The target is M.MjaVI, a type II methyltransferase from Methanocaldococcus jannaschii. Its binding site spans several β-strands and the helices and loops around them, which the 89-residue starting minibinder meets with strands, loops and helices of its own.

Target sequence: MKVIIVKIWNKINGITLINDDFLNVDLPNESIDLIVTSPPYNVGIDYNQHDDTIPYEEYLDWTKQWLKKALTLLKKDGRLCLNIPLDKNKGGIKPVYADIVKIALDVGFKYQTTIIWNEQNISRRTAWGSFMSASAPYVIAPVETIVVLYKESWKKLSKGESDITKEEFIEWTNGLWTFPGESKKELDIQHHFR

Starting binder: MDVAEVVAEALERLGIPVEEVEEPPEGEEKGPFRNVPLFVDPRGHIIIRLNSLRAIAREAAENGEDPREKVEEKLELFARLIRLFLRRR

Computed backbone of the complex, before any changes:
């Protein structure tokens, strides 16, 4: 096991970095307040050494198993933030968002909302390829999503504190987040506002 | 690039203390979904999967993008989600 030196700042609000198979994580049932996840987006069949894609059906089956595990680990007032693409690149052939949300509901998650994340990583030059091919127009996937799910209760059972400002709360509870690109200044602004 | 160092620096800059960092066992990761994502443990600690961030860095480099900026972008997303949806004590 390789362990990087961990700086224990304070017993409150620490972060543990773990690199393990989530399906094999040995944690108590109903013990986790929040899961934030960005699973790999590669789908399709190619087991070459540089391509981790699998058949889309297997990806969905694995996602279902993963979500069942996540649901068991969450507290009754626990939440899941799932960062996934809207669709697979090349014009939405695989509607990843829709399929995964449906699976999450089927396994027992409750839906709260979806946040749209505009990374601003698509340029007009990228779209030129699609423009030049009149017979096969490809719409480039413009955004990612964050699906906000919860187990049983959205309202937390105990009071706590949040370190966000009123301005951050208002901005971040609007369901369209735009960064980076011009958001390079947003990282610098964090020092300015706190 | 040492992704674990990038992660630790970014989290500290965002005001999120890092308690513990574990690397994967020696050996190659298998399958695209073996090492899945961040969660908060029973102590209220957030668990971030480094190999997912390494995959993001690799894809950025393959696309001619800055791998560090892409990793930091994802960490900013995670930090916002944590700060908004996790109650802290």
């Amino acid at each position: 096991m390789k362990v990087i030196i961990v700086k224990i700042w304070n017993k409150i609000n620490g972060i543990t970095l773990i690199n393990d198979d989530f399906l094999n994580v040995d944690l108590p049932n109903e013990s986790i307040d929040l899961i934030v996840t960005s699973p790999p987006y590669n789908v399709g069949i190619d087991y070459n050494q540089h391509d981790d894609t699998i058949p889309y059906e297997e990806y969905l089956d694995w996602t279902k198993q993963w979500l069942k595990k996540a649901l068991t680990l969450l507290k009754k007032d626990g939440r899941l933030c799932l960062n996934i693409p809207l669709d697979k690149n090349k014009g939405g052939i695989k509607p990843v968002y829709a399929d995964i949300v449906k699976i999450a509901l089927d396994v027992g998650f409750k839906y709260q909302t979806t946040i749209i994340w505009n990374e601003q990583n698509i340029s007009r030059r990228t779209a030129w390829g699609s423009f030049m091919s009149a017979s096969a127009p490809y719409v480039i996937a413009p955004v990612e999503t964050i699906v906000v799910l919860y187990k049983e209760s959205w309202k937390k059972l105990s009071k706590g504190e949040s370190d966000i400002t009123k301005e951050e709360f208002i901005e971040w509870t609007n369901g369209l987040w735009t960064f980076p690109g011009e958001s390079k200044k947003e990282l610098d602004i964090q020092h300015h506002f706190r | 690039m040492d992704v674990a160092e990038v992660v630790a620096e970014a989290l500290e800059r965002l005001g999120i203390p890092v308690e513990e960092v574990e690397e994967p066992p020696e050996g190659e990761e298998k399958g695209p979904f073996r090492n899945v994502p961040l969660f908060v443990d029973p102590r209220g600690h957030i668990i971030i999967r480094l190999n997912s961030l390494r995959a993001i860095a690799r894809e950025a480099a393959e696309n001619g993008e800055d791998p560090r900026e892409k990793v930091e972008e994802k960490l900013e997303l995670f930090a916002r989600l944590i700060r908004l949806f996790l109650r802290r004590r």

Every structure and outcome here is a computed prediction, not a laboratory measurement.

## Mutant 1: positions 23, 24 and 77

Changing binder glutamate 23 to valine, proline 24 to arginine and leucine 77 to phenylalanine leaves the rank about the same. Val23 and Arg24 settle beside target Leu17. On the binder's third helix, Phe77 keeps the leucine's target partners, including Trp117, Trp177 and Phe179, so this aromatic pocket appears to accept either hydrophobic side chain. The starting design remains the incumbent, the best so far and the basis of the next mutant.

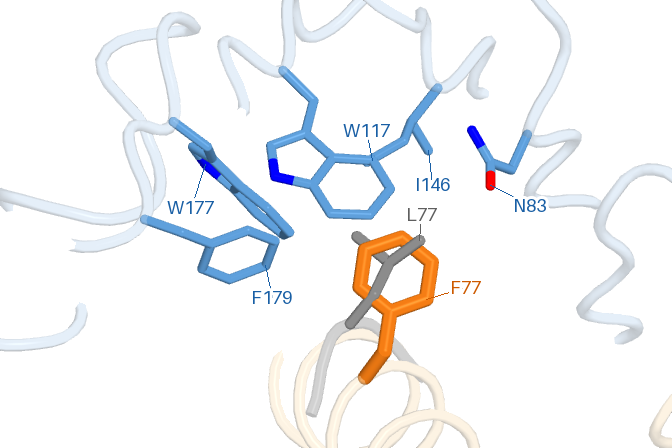
Leucine 77 to phenylalanine, with the old side chain gray, the new one orange, and target Asn83, Trp117, Ile146, Trp177 and Phe179 blue. Throughout, dashed lines are the polar contacts of just the one model drawn; only those that persist from model to model count as bonds in the text.

## Mutant 2: position 49

Arginine 49 to tyrosine ranks better. The arginine, on the binder's second strand, only grazes target Ile18, Asn19 and Asp20, whereas the tyrosine lies against target Ile18, Asp20 and Phe22. An aromatic ring probably covers this partly hydrophobic patch better than a flexible, charged chain. The edit is carried forward.

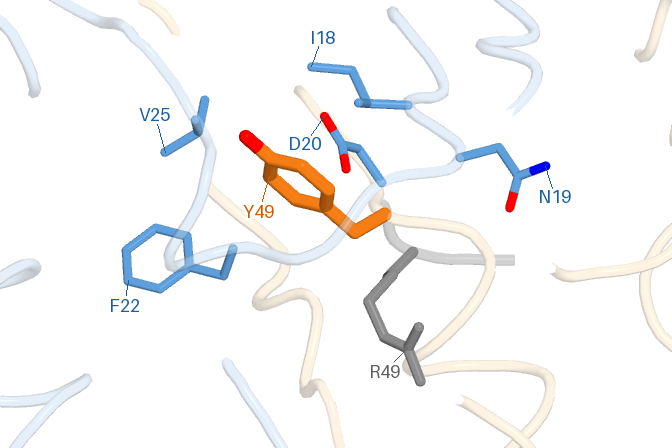
Arginine 49 to tyrosine beside target Ile18, Asn19, Asp20, Phe22 and Val25.

## Mutant 3: positions 34, 39 and 48

With arginine 34, phenylalanine 39 and isoleucine 48 each changed to alanine, the mutant ranks level with the incumbent and is set aside. Position 34 loosens from target Asp21, position 39 leaves a hydrophobic patch around target Ile32, and position 48 loses its backbone hydrogen bonds to target Thr16 and Ile18. The binder shifts and finds contacts elsewhere, which may offset these losses.

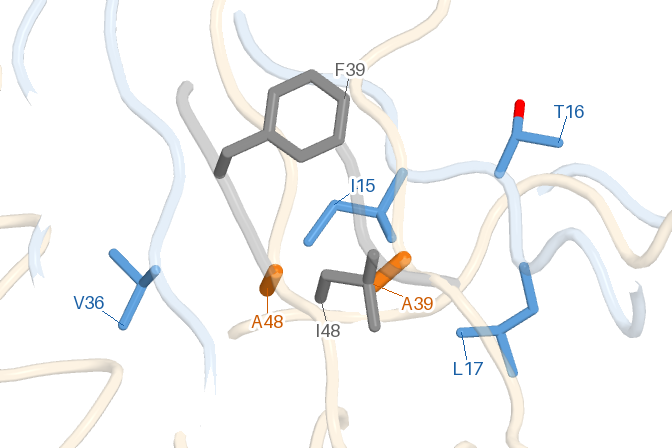
Phenylalanine 39 and isoleucine 48 to alanine near target Ile15, Thr16, Leu17 and Val36, with the old binder overlaid on the new pose.

## Mutant 4: position 35

Asparagine 35 to proline makes no appreciable difference to the rank and is not kept. This loop residue stays against target Trp62 while exchanging target Pro40 for Pro39 and Trp66. Proline rings generally sit well on tryptophans, but binder Phe33 loses contact with target Trp62, perhaps cancelling any gain.

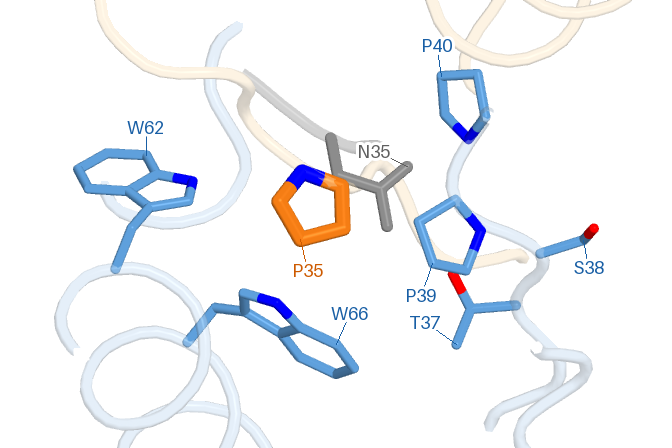
Asparagine 35 to proline near target Pro39, Pro40, Trp62 and Trp66.

## Mutant 5: positions 48, 64 and 85

The combination of isoleucine 48 to phenylalanine, glycine 64 to glutamate and phenylalanine 85 to arginine ranks far worse. Phe48 preserves the strand's backbone hydrogen bonds, and Glu64 finds no lasting partner. Phe85 had nestled among target Leu34, Cys81, Ile115, Val148 and Trp154, but Arg85 lies instead by target Ile8, Trp9, Glu161 and Ser162. Vacating a hydrophobic pocket ill suited to a charge is a plausible cause, although the edit is not tested alone.

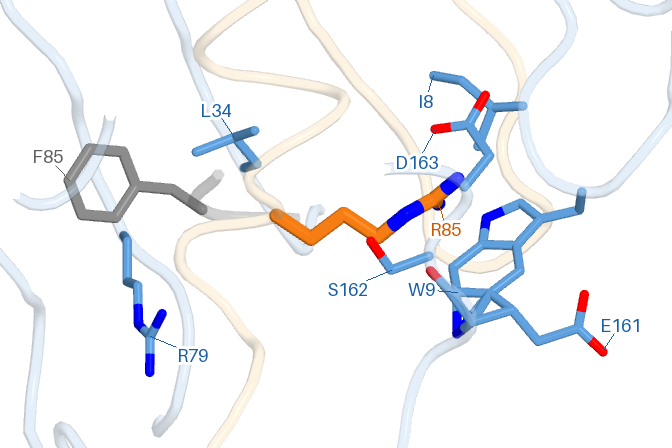
Phenylalanine 85 to arginine with target Ile8, Trp9, Leu34, Glu161 and Ser162.

## Mutant 6: positions 18, 31 and 49

Valine 18 to leucine, glycine 31 to proline and tyrosine 49 to arginine together rank lower. In the loops, Leu18 moves from target Ile8 and Leu17 to Ile4 and Val6, while Pro31 touches target Tyr47 without the glycine's backbone hydrogen bond. Arg49 forms a salt bridge with target Asp21. The decline agrees with the earlier preference for tyrosine, though the loop edits may contribute.

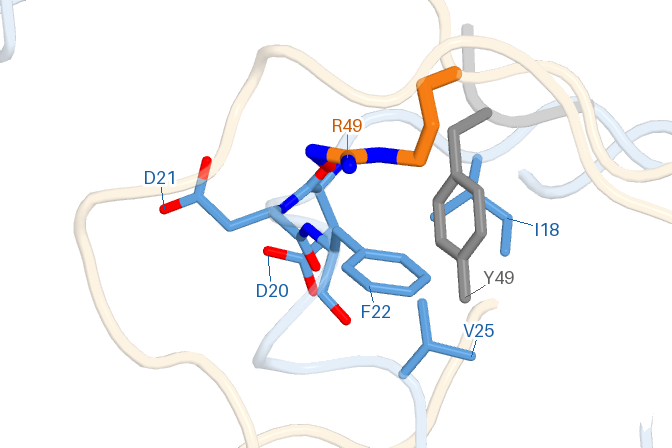
Tyrosine 49 to arginine beside target Ile18, Asp20, Asp21 and Phe22.

## Mutant 7: position 46

Isoleucine 46 to histidine ranks about the same, so the incumbent stands. The isoleucine's backbone pairs with target Gly14 and Thr16. In the shifted complex, the histidine hydrogen-bonds to target Ser31 and Leu34 and touches Ile32, apparently trading one strand pairing for a comparable one.

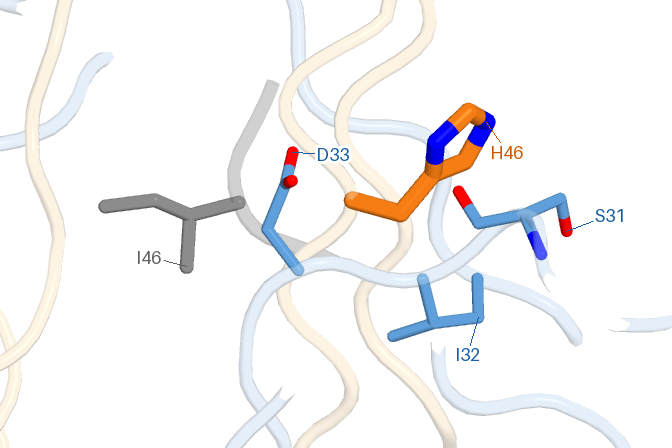
Isoleucine 46 to histidine near target Ser31, Ile32 and Asp33, with the old binder overlaid on the new pose.

## Mutant 8: positions 45, 76 and 80

Changing histidine 45 to glutamine, glutamate 76 to arginine and arginine 80 to glutamine is computed to be neutral, and none is kept. Gln45 still meets target Gly14, while position 76 moves from target Phe179 to Phe193. Gln80 rests on target Trp172, Trp177 and Phe179 as the arginine did, suggesting that this contact needs no positive charge.

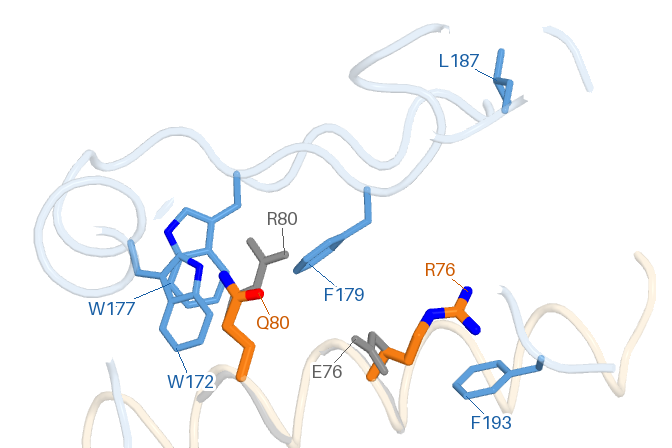
Arginine 80 to glutamine and glutamate 76 to arginine with target Trp172, Trp177, Phe179 and Phe193.

## Mutant 9: positions 36, 49 and 73

The rank holds steady with valine 36 to proline, tyrosine 49 to proline and glutamate 73 to arginine. Pro49 gives up most of the tyrosine's contacts. However, Pro36 engages target Phe22, Pro39, Trp62 and Trp66, whereas the valine made only glancing contacts, and Arg73 replaces a like-charge approach to target Glu119 with a salt bridge. Gains and losses may balance, and the incumbent stays.

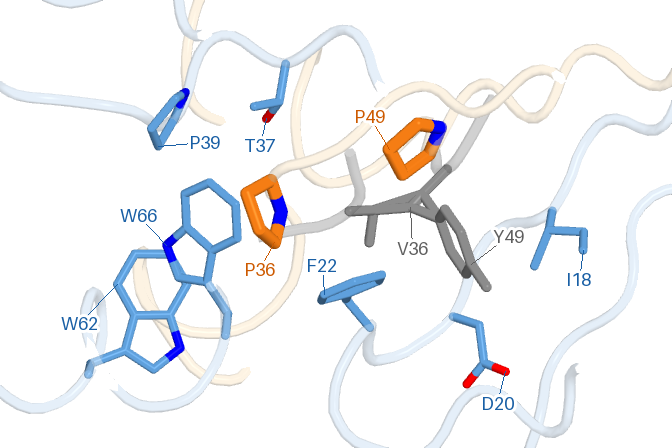
Valine 36 and tyrosine 49 to proline near target Ile18, Phe22, Pro39, Trp62 and Trp66.

## Mutant 10: position 26

Glutamate 26 to methionine ranks alongside the incumbent and is dropped. Neither side chain makes a lasting contact with the target from this loop, which fits the lack of effect.

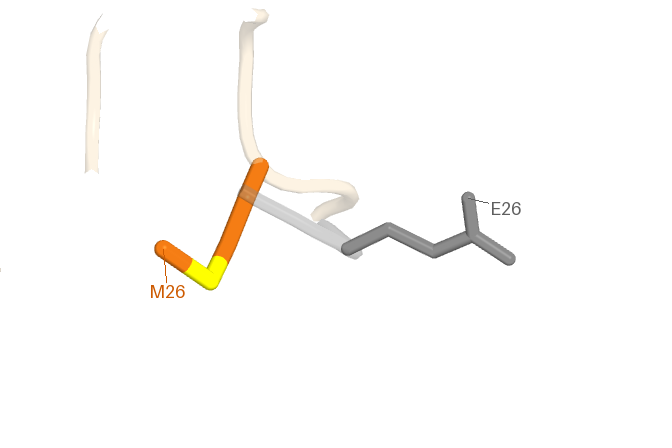
Glutamate 26 to methionine, with the old binder overlaid on the new pose and no target residue near enough to draw.

## Mutant 11: positions 35, 37 and 70

A mutant joining asparagine 35 to proline, proline 37 to histidine and lysine 70 to arginine ranks higher. Pro35 leaves target Pro40 and Trp62 for Trp66. On the first strand, His37 exchanges contact with target Phe22 and Thr37 for a hydrogen bond to the backbone of target Ser38, which a proline side chain cannot make. Arg70 preserves the salt bridges to target Glu119 and Glu144. Since Pro35 alone is neutral, the gain probably requires at least one of its companions. All three are carried forward.

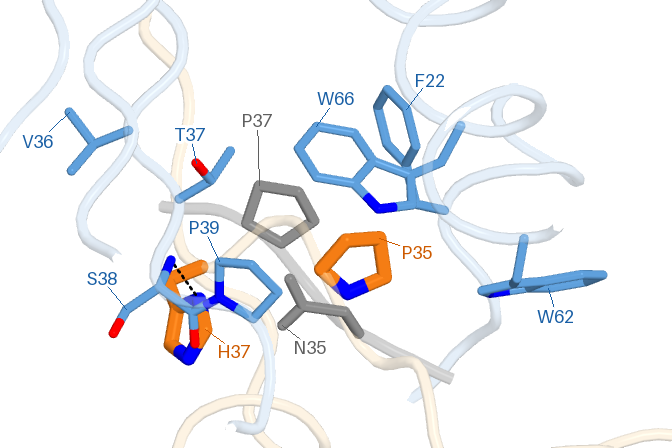
Asparagine 35 to proline and proline 37 to histidine with target Phe22, Thr37, Ser38, Trp62 and Trp66.

## Mutant 12: position 39

Phenylalanine 39 to glutamine probably ranks worse and is not adopted. From the first strand, the ring reaches target Val25, Leu27, Ile32 and Ile35, of which glutamine retains only the isoleucines. A smaller, polar side chain would be expected to cover this hydrophobic patch less well.

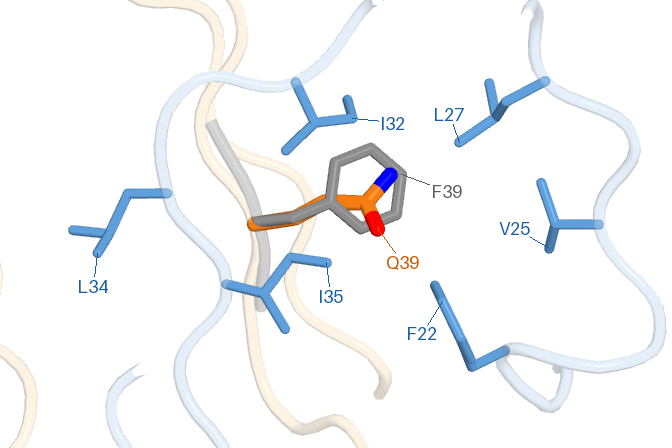
Phenylalanine 39 to glutamine against target Val25, Leu27, Ile32 and Ile35.

## Mutant 13: positions 26, 39 and 86

Combining glutamate 26 to serine, phenylalanine 39 to glutamine and leucine 86 to valine is computed to be favorable. Ser26 hydrogen-bonds to target Asp20 and Asn24, where glutamate had no stable partner. Gln39 keeps only target Ile32 from the ring's patch, and Val86 touches target Leu34 as the leucine did. A small, neutral hydroxyl may suit the approach to an aspartate as neither glutamate nor methionine does, but no mutant isolates the serine. All three edits enter the incumbent.

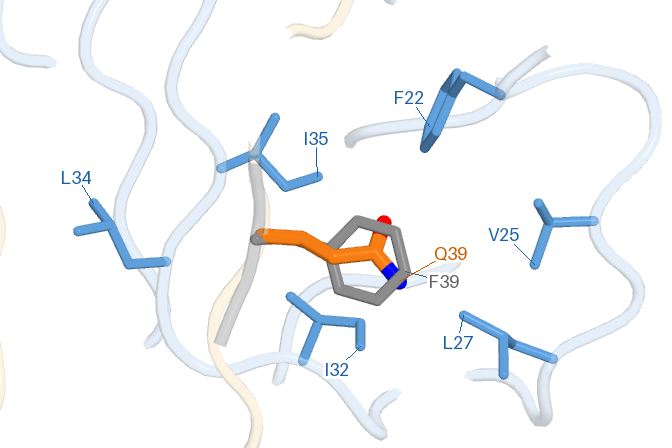
Phenylalanine 39 to glutamine among target Phe22, Val25, Leu27, Ile32, Leu34 and Ile35.

## Mutant 14: positions 31, 62 and 73

With glycine 31 to proline, glutamate 62 to alanine and glutamate 73 to arginine, the design ranks far lower. Position 31 only skims the target before and after, Ala62 gains contact with target Ile45, and Arg73 adds a salt bridge to target Glu119 but approaches the positive target Arg124. These contacts do not clearly explain so large a fall. Pro31, also present in the unfavorable mutant 6, may restrict the loop, whose Pro32 loses contact with target Trp62.

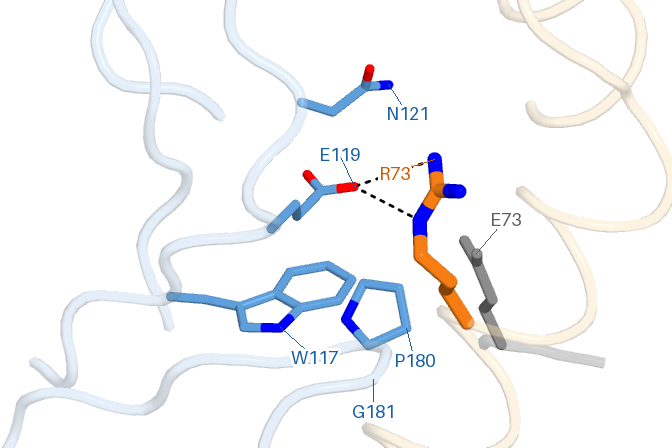
Glutamate 73 to arginine beside target Trp117, Glu119 and Pro180.

## Mutant 15: position 25

Proline 25 to asparagine leaves the rank essentially unchanged and is not retained. The proline has no consistent target partner, and the asparagine merely brushes target Asn19, Asp20 and Asn24, so this loop position seems peripheral.

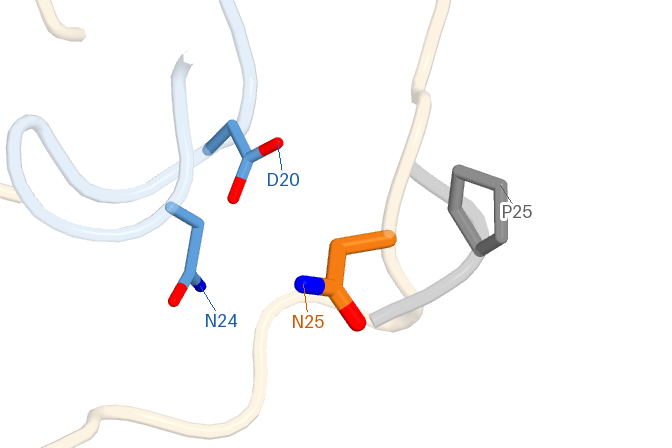
Proline 25 to asparagine near target Asp20 and Asn24.

## Mutant 16: positions 32, 35 and 48

Proline 32 to glutamate, proline 35 to alanine and isoleucine 48 to alanine are together computed to be strongly unfavorable. The binder docks differently, and none of the new residues holds a target contact. Both prolines had rested on target Trp62, while Ile48 had touched target Ile15 and Leu17 and paired with that strand. Ala48 is tolerated in mutant 3, so the damage may come from the loop edits or from weakening loop and strand at once.

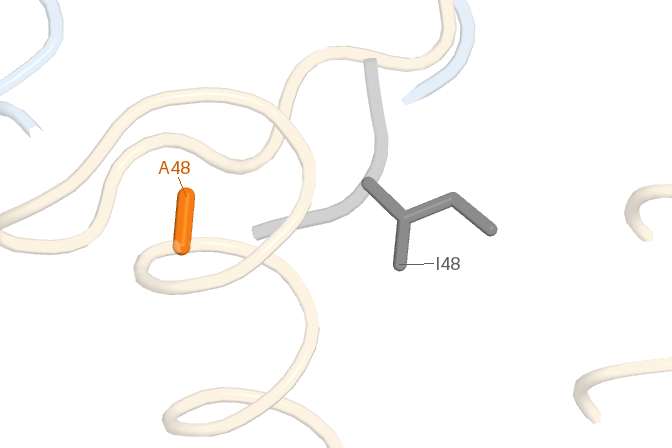
Isoleucine 48 to alanine, with the old binder overlaid on the new pose and no target residue within drawing range.

## Mutant 17: positions 38, 45 and 83

Changing leucine 38 to tyrosine, histidine 45 to leucine and arginine 83 to lysine ranks much worse. The binder again sits differently. Position 38 loses its backbone pairing with target Val36, and Leu45 pairs there instead, abandoning the histidine's hydrogen bonds to target Gly14 and Thr16. Lys83 keeps the salt bridge to target Glu168 but loses the one to Asp163. Disrupted strand pairing is a plausible cause, though no single edit can be blamed.

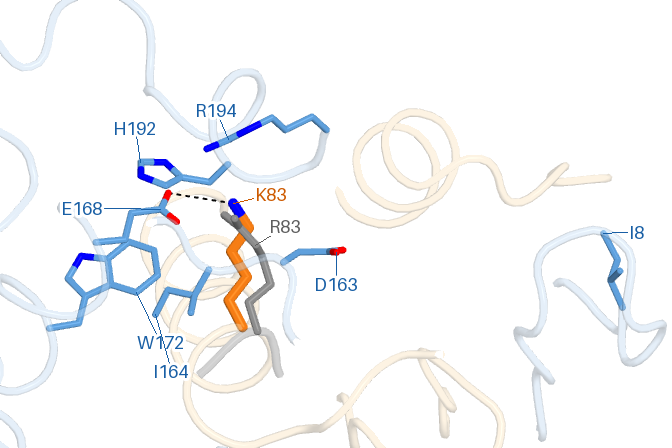
Arginine 83 to lysine with target Asp163, Ile164, Glu168, Trp172 and Arg194.

## The resulting design

Mutant 13 is the overall best, ranking far better than the start, with a confidently predicted interface. It carries Ser26, Pro35, His37, Gln39, Tyr49, Arg70 and Val86.

Final binder: MDVAEVVAEALERLGIPVEEVEEPPSGEEKGPFRPVHLQVDPRGHIIIYLNSLRAIAREAAENGEDPRERVEEKLELFARLIRLFVRRR

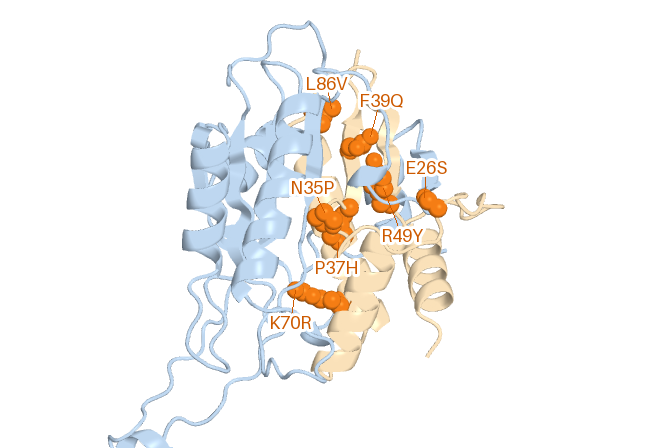
The final complex, with the target pale blue, the binder pale orange and side chains that differ from the start as orange spheres.

The predictions favor a binder that pairs its first strand with the target around Leu34 and Val36, and its second around target Thr16 and Ile18. Tyrosine at binder position 49, against target Ile18 and Phe22, is the only improvement isolated by a single edit. On the third helix, hydrophobic Leu77, Leu81 and Phe85 fill nonpolar pockets, while positive side chains at 70, 74 and 83 meet target carboxylates. Hydrogen-bonding Ser26 and His37, and Pro35 against the target's tryptophans, are favored within their combinations. Gln39 is probably a cost on its own.

The edits to avoid are suggested mainly by combined mutants: a charge at 85, proline at 31, joint loss of the loop prolines and Ile48, and replacing Leu38, His45 and Arg83 together. Overall, the predictions favor keeping the strands paired and the pockets filled while adding aromatic contact and hydrogen bonds around them.